Client: The target is a T9SS C-terminal target domain-containing protein from Chryseotalea sanaruensis, possibly just one domain of it.

Target sequence: MTNARSLQITPDCDQFNVKVTVDQNNKVVLEVTGLKGKQLLHLVGNKGFAKQNISEEELNNLGKGSYVLIVIDQKGSENFCQKHVDFTIN

Starting nanobody: QVQLQESGGGLVQPGGSLRLSCAASGLTSDPLQSSWYRQAPGKERELVATTNKDGSKTQYADSVKGRFTISRDNAKNTVSLQMNSLKPEDTAVYYCNLILYEGGELRFYWGQGTQVTVSS

Predicted starting complex, target first:
């Protein structure tokens, strides 16, 4: 279980929280609370892998590796919150 | 197609300086947020420095405040990180990150990383 890191330059992001759990079957469970706008997901892996606008279905089809999921609450074009969560698929 | 390329990493002695550069191509607009992250072996990727669209707001990790400076050159589509007074704990792969607003969505772009090694 990996808690999201928060480092943001926009205000009003304290209520936006993200938790990722990977179970023993490599099912990725994403829990998001305090979402006020559009949810966006971006994924970064090792060796330069990156996927924009990944779906939750795609999260459950990942190969072995270490990843960072970036979860965004897009409340406007310049008003957004982001949380970064590391996880591993074994 | 947006592509980012970091440069400027290398081996440096403690107390030395390096300037990292991130060249962006394919941008459709100025980035809303430009950031540098780093990842040391066995550690999570951490934010080092970030700045907003016009450079009026910046934020730094506590561990680098006063030593590192992020800057942008929108005419050259370049984001830089000046790193002074380098310490062995600054050893990591450094990644450039840009956030753009495209087609009604925020999009994230990352470079491949550049290695910084500070040897004692």
């Amino acid at each position: 279980m990996t808690n999201a890191r928060s480092l943001q330059i926009t205000p009003d992001c304290d209520q936006f929280n993200v938790k990722v759990t990977v179970d023993q079957n490599n099912k990725v469970v994403l829990e998001v609370t305090g979402l006020k706008g559009k949810q966006l997901l971006h994924l970064v892996g090792n060796k330069g892998f990156a996927k924009q606008n990944i779906s939750e279905e795609e999260l459950n089809n990942l190969g072995k590796g270490s990843y960072v999921l970036i979860v965004i609450d897009q409340k406007g074009s310049e008003n957004f919150c982001q949380k970064h969560v590391d996880f591993t698929i074994n | 197609q947006v592509q980012l390329q970091e440069s400027g990493g290398g081996l440096v002695q403690p107390g030395g300086s390096l300037r990292l550069s991130c060249a962006a191509s394919g941008l459709t607009s100025d980035p809303l947020q430009s950031s540098w992250y780093r990842q040391a072996p066995g550690k999570e990727r951490e934010l080092v420095a970030t700045t907003n669209k016009d450079g009026s707001k910046t934020q730094y990790a506590d561990s680098v405040k006063g030593r590192f400076t992020i800057s942008r050159d929108n005419a050259k589509n370049t984001v830089s990180l000046q790193m002074n007074s380098l310490k062995p704990e600054d050893t990591a792969v450094y990644y450039c990150n840009l956030i753009l607003y495209e087609g009604g969505e925020l999009r994230f772009y990352w470079g491949q990383g550049t290695q910084v090694t500070v040897s004692s």

Where is the site?

Consultant: Mostly on the target's strands, including Leu40, His42, Ile70, Ile72 and Phe80, with loops around Ile9 and Glu78. Every structure and binding effect here is predicted, not measured. Nanobody numbering is sequential, and all changes are to the binder.

Client: What about p.Tyr101His with p.Leu106Asp in CDR3?

Consultant: The predicted effect is strongly negative, leaving no reliable pose. Tyr101 originally rests on target Ser77, and Leu106 on target Gln74 and Phe80. Burying a charge there is probably costly, though neither change is isolated.

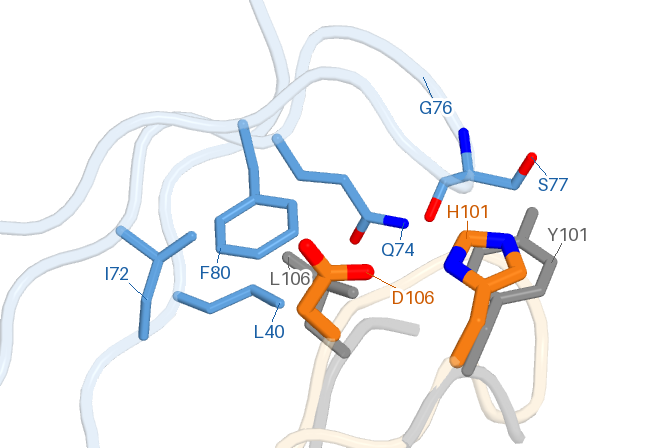
p.Tyr101His and p.Leu106Asp overlaid on the starting pose near target Ser77 and Phe80, with old side chains gray, new ones orange and target residues blue. Each close-up shows one of several predicted models, with close polar atoms joined by dashes; some don't hold up in repeat predictions, and the text doesn't count them.

Client: And p.Glu105Met, also in CDR3?

Consultant: It is predicted to be harmless, without real gain. Glutamate's salt bridge to target Lys38 and hydrogen bond to Asn53 give way to packing on Leu40 and Asn53, perhaps an even trade. The starting design remains the current lead.

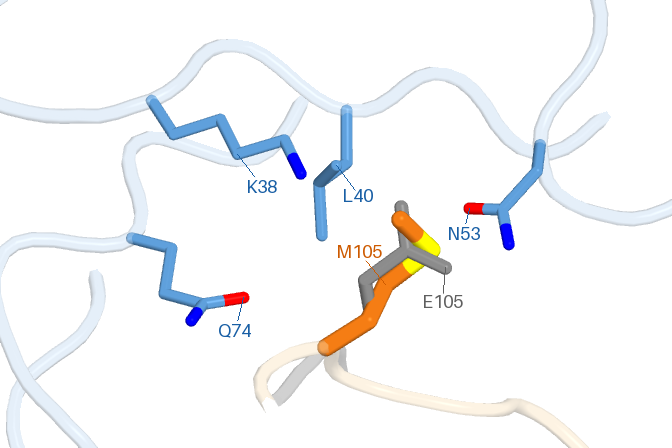
p.Glu105Met beside target Lys38, Leu40 and Asn53.

Client: How about p.Ile99Val with p.Tyr101Asp?

Consultant: The modelled interaction is essentially unchanged, and neither is kept. The shorter valine still reaches target Phe80, while aspartate lets go of Ser77, suggesting that contact contributes little here.

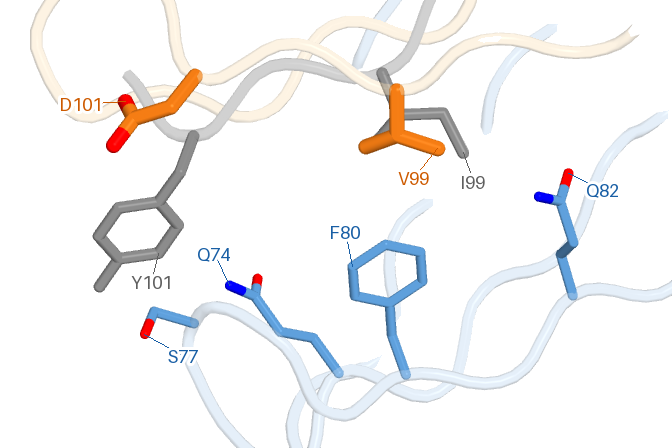
p.Ile99Val and p.Tyr101Asp near target Ser77 and Phe80.

Client: What does p.Phe108Leu in CDR3 do?

Consultant: The modelled interface improves, making this the current lead. Phenylalanine touches target His42, Ile70, Ile72 and Gln82. Leucine retains the first two and the backbone hydrogen bond to Gln52, while binder Gly104 gains one to target Gln74. A smaller hydrophobic side chain may let the loop settle better.

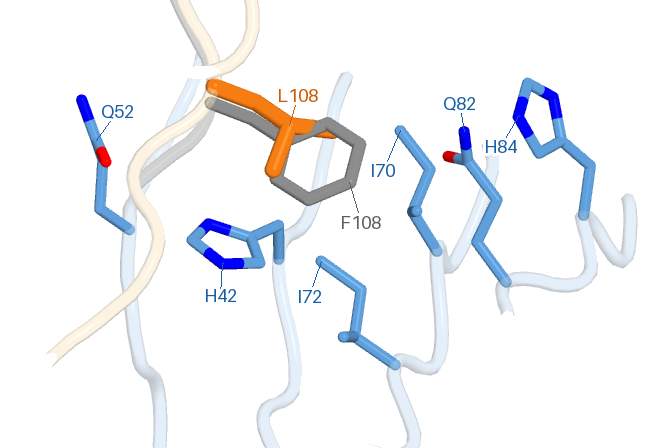
p.Phe108Leu among target His42, Ile70 and Ile72.

Client: And p.Leu32Val in CDR1 with p.Glu105Trp?

Consultant: Together they are expected to enhance affinity, and both join the current lead. Valine keeps leucine's contacts with target Glu78 and Phe80. Tryptophan gives up the salt bridge but lies against target Lys38 and Leu40, plausibly covering their nonpolar carbons. Neither can take sole credit.

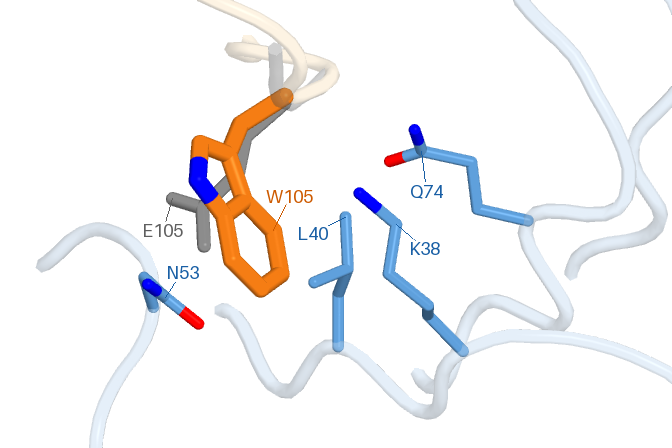
p.Glu105Trp beside target Lys38 and Leu40.

Client: What happens with p.Lys57Glu in CDR2?

Consultant: It is predicted to be very harmful, and no dependable pose emerges. Lysine only grazes target Ile9 and Pro11, so contacts don't explain this. The charge reversal may be responsible.

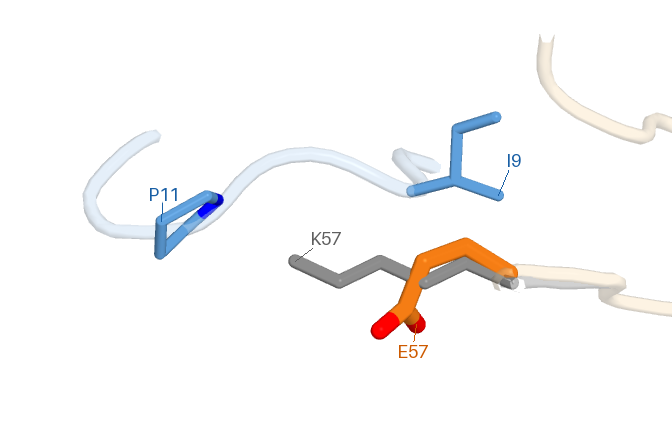
p.Lys57Glu overlaid on the current lead's pose, near target Ile9 and Pro11.

Client: Suppose p.Lys57Glu comes with p.Tyr101Phe?

Consultant: Again the predicted effect is strongly negative, with the pose uncertain. Removing the hydroxyl from the ring beside target Ser77 offers no rescue, and Glu57 alone already produces such a loss.

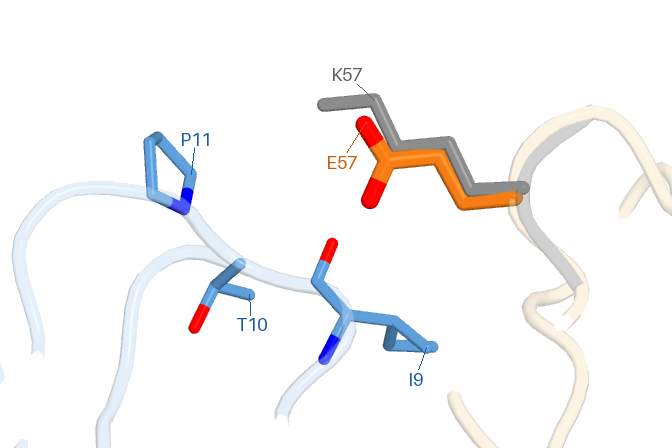
p.Lys57Glu overlaid on the current lead's pose, near target Ile9, Thr10 and Pro11.

Client: What about p.Ser29Phe in CDR1, with p.Tyr101Phe and p.Gly103Asp in CDR3?

Consultant: The predicted effect is neutral, so the current lead stays. Positions 29 and 103 make no lasting target contact before or after. Phenylalanine rests on target Ser77 as tyrosine does, so the hydroxyl seems dispensable.

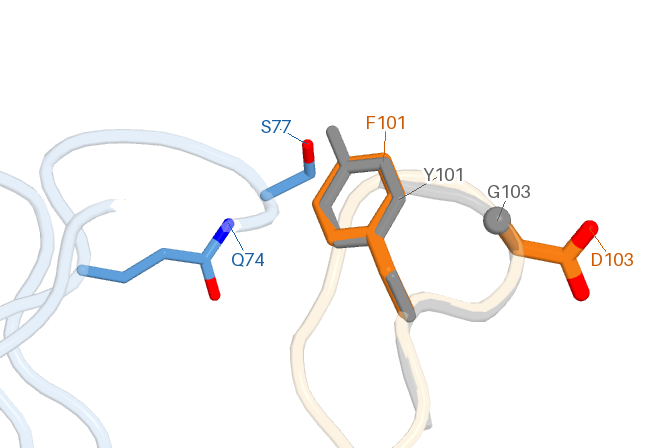
p.Tyr101Phe and p.Gly103Asp near target Gln74 and Ser77.

Client: And p.Thr51Lys in CDR2, with p.Tyr101Phe and p.Arg107Lys in CDR3?

Consultant: The modelled interaction gets weaker. Positions 101 and 107 still meet target Ser77 and Gln52, but position 51 loses its light touch on Ile9, as does its neighbour Thr50 its packing there. The long, charged Lys51 may disturb CDR2.

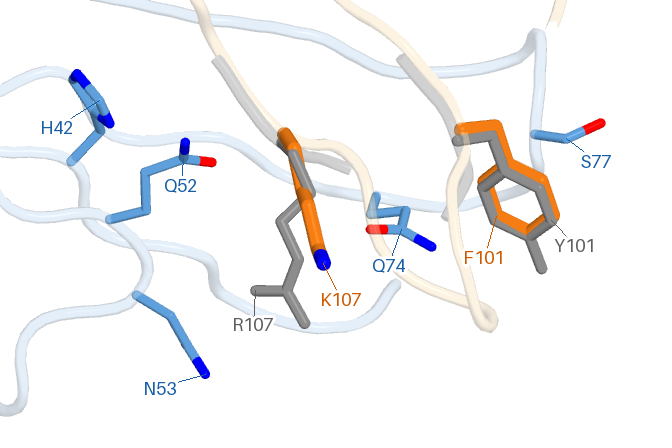
p.Tyr101Phe and p.Arg107Lys near target Ser77 and Gln52.

Client: How do p.Val32Leu and p.Trp105Gly fare?

Consultant: The modelled interface deteriorates sharply. Leucine keeps valine's contacts, but glycine abandons target Lys38 and Leu40, and binder Gly104 loses its backbone hydrogen bonds to target Lys38 and Gln74. Since earlier leads tolerate Leu32, I suspect the missing side chain and a floppier loop.

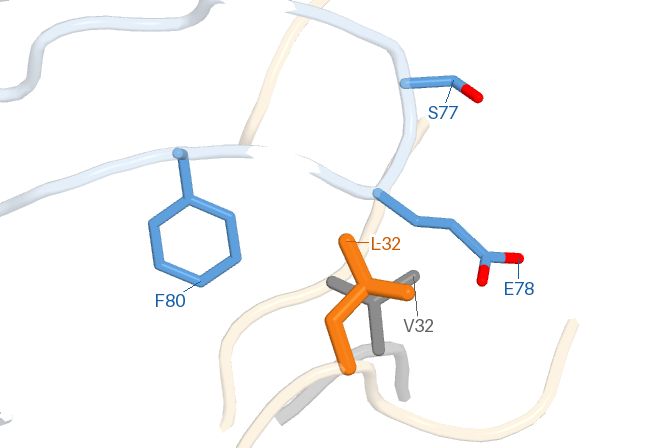
p.Val32Leu beside target Glu78 and Phe80.

Client: What about p.Leu108Tyr?

Consultant: It is expected to reduce affinity. Tyrosine keeps leucine's contacts with target His42, Ile70 and Ile72, and even adds a hydrogen bond to Gln82. More contacts need not mean a better fit: as with phenylalanine, the ring may be too bulky.

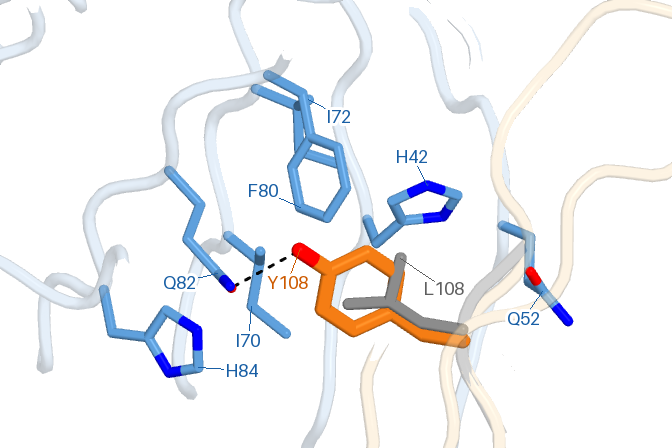
p.Leu108Tyr among target His42, Ile70, Ile72 and Gln82.

Client: And p.Thr50Asn, p.Thr51Ser and p.Leu106Ala together?

Consultant: They are predicted to be very harmful, with no trustworthy pose. In the current lead, the threonines lie by target Ile9, and Leu106 covers Gln74 and Phe80. Alanine would remove much of that cover, though the CDR2 changes may share the blame.

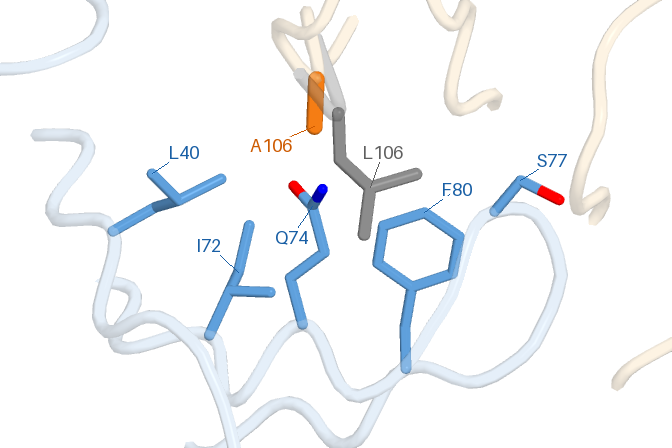
p.Leu106Ala near target Ile72, Gln74 and Phe80.

Client: What does the step with p.Trp105Leu, p.Leu106Pro and p.Arg107Gln give?

Consultant: The modelled interaction gets much weaker. Leu105 keeps target Leu40 but loses Lys38. Pro106 trades target Phe80 for Leu40 and Ile72, and its backbone bonds to His42 instead of Gln74. Gln107 stays on target Gln52 and adds a hydrogen bond to Asn53. Proline, lacking a backbone NH, may disrupt the loop's pairing, but it isn't isolated.

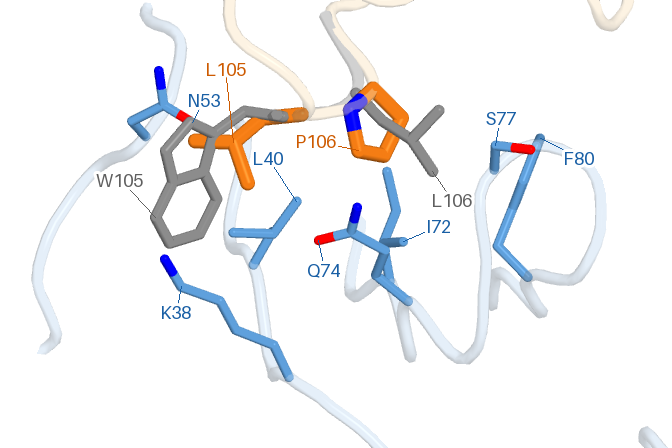
p.Trp105Leu and p.Leu106Pro near target Leu40, Gln74 and Phe80.

Client: How about p.Tyr101Phe, p.Gly103Asp and p.Arg107Lys?

Consultant: The predicted effect is positive, and this becomes the current lead. Phe101 stays on target Ser77, Asp103 makes no stable contact, and Lys107 only brushes Gln52, where arginine packs. Binder Trp105 moves from target Lys38 toward His42 and Gln52, and binder Lys53 regains a salt bridge to target Glu78. The benefit may be indirect and depend on the combination, since each change appears earlier without a gain.

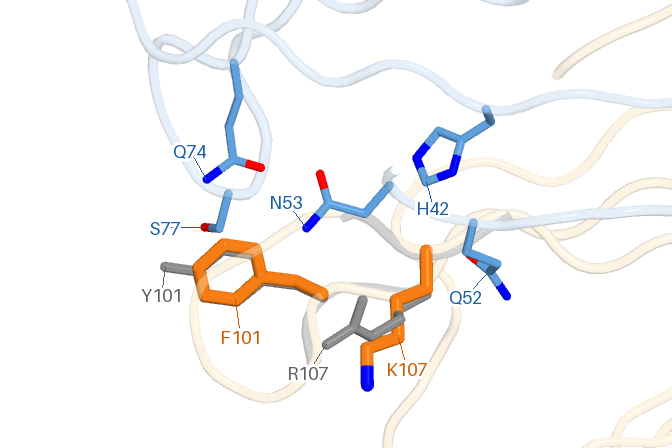
p.Tyr101Phe and p.Arg107Lys near target Ser77, His42 and Gln52.

Client: And p.Phe101Met with p.Leu108Trp?

Consultant: The pair is expected to reduce affinity greatly. Methionine keeps target Ser77 and adds Gln74, while tryptophan swaps Ile70 for Ile72. Framework Glu44 and Arg45 both lose their bonds to target Arg5. Crowding at 108 would fit the other rings' behaviour, though Met101 may contribute.

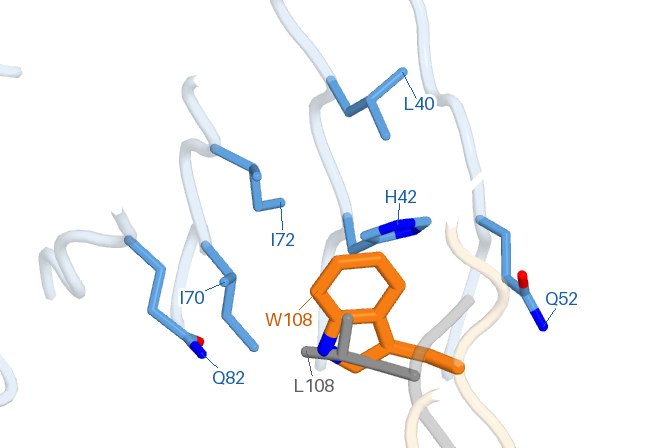
p.Leu108Trp among target His42, Ile70 and Ile72.

Client: What about p.Thr50Ser with p.Lys57Leu?

Consultant: The modelled interface deteriorates badly. Both original residues only skim target Ile9; now serine meets Leu7 and leucine packs on Ile9. But the pose shifts, and binder Glu44 loses its salt bridge to target Arg5. The new packing may come at the expense of the overall fit.

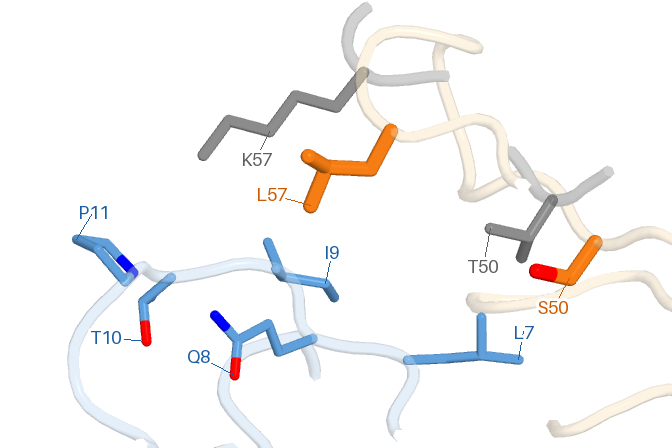
p.Thr50Ser and p.Lys57Leu near target Leu7, Ile9 and Pro11.

Client: And p.Phe101Tyr, p.Lys107Gln and p.Leu108Ala?

Consultant: The predicted effect is strongly negative. Position 101 still meets target Ser77, and 107 remains at the fringe. Alanine keeps target His42 and the backbone bond to Gln52 but loses Ile70, so it probably underfills the space leucine occupies.

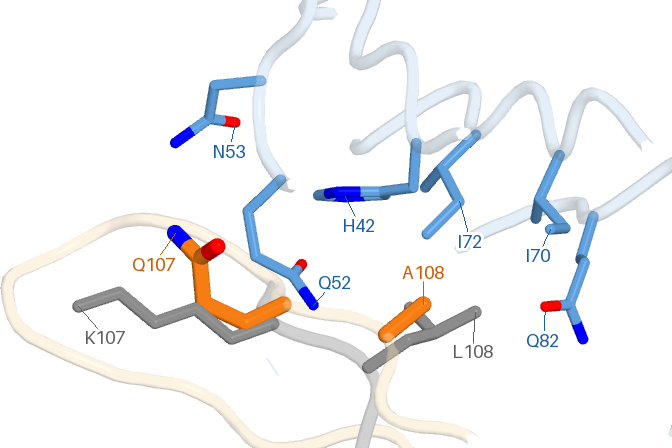
p.Lys107Gln and p.Leu108Ala near target His42, Gln52 and Ile70.

Client: What happens with p.Val32Ile and p.Thr50Tyr?

Consultant: The modelled interaction gets weaker. Isoleucine keeps target Glu78 but loses Phe80. Tyrosine packs on target Ile9, which threonine only skims, while binder Gln59 loses that contact and Gln33 its hydrogen bond to target Gln82. Either enlargement could be displacing its neighbours.

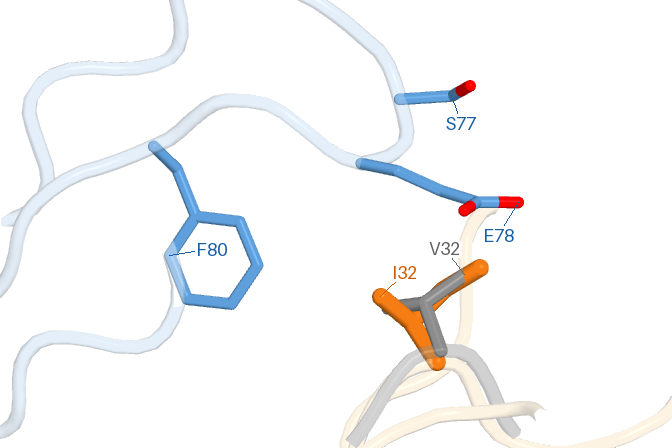
p.Val32Ile beside target Glu78 and Phe80.

Client: Which design comes out best?

Consultant: The current lead, carrying p.Leu32Val, p.Tyr101Phe, p.Gly103Asp, p.Glu105Trp, p.Arg107Lys and p.Phe108Leu. Its modelled interaction is much stronger than the starting design's, and its pose is confidently predicted.

Final sequence: QVQLQESGGGLVQPGGSLRLSCAASGLTSDPVQSSWYRQAPGKERELVATTNKDGSKTQYADSVKGRFTISRDNAKNTVSLQMNSLKPEDTAVYYCNLILFEDGWLKLYWGQGTQVTVSS

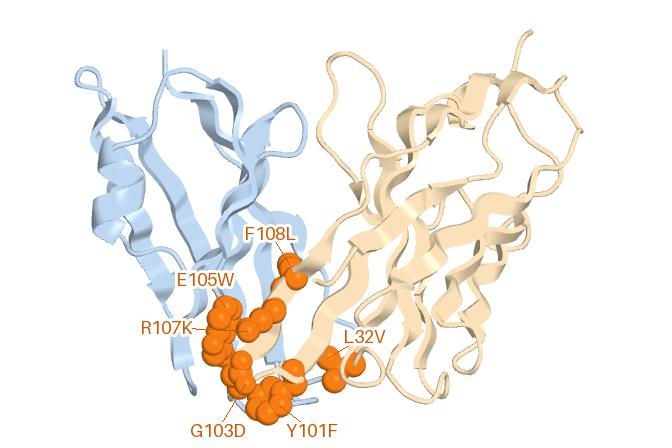
The final complex, with the target pale blue, the binder pale orange and side chains that differ from the start as orange spheres.

Client: So what does this target want from a binder?

Consultant: The predictions favor a hydrophobic CDR3 held against the target's strands by backbone hydrogen bonds from positions 104, 106 and 108. They favor tryptophan at 105 over target Leu40 and His42, leucine at 106 over Ile72 and Phe80, and medium-sized leucine at 108 against His42 and Ile70. Position 101 is more forgiving.

Around that core, binder Val32, Gln33 and Ile99 meet target Phe80, and Tyr37 and Trp110 meet His84. Binder Glu44 and Lys53 form salt bridges with target Arg5 and Glu78.

The predictions disfavor glutamate at 57 and rings at 108. With less certainty, because the changes come in groups, they also disfavor glycine at 105, alanine at 108, replacing Leu106, and altering the threonines at 50 and 51.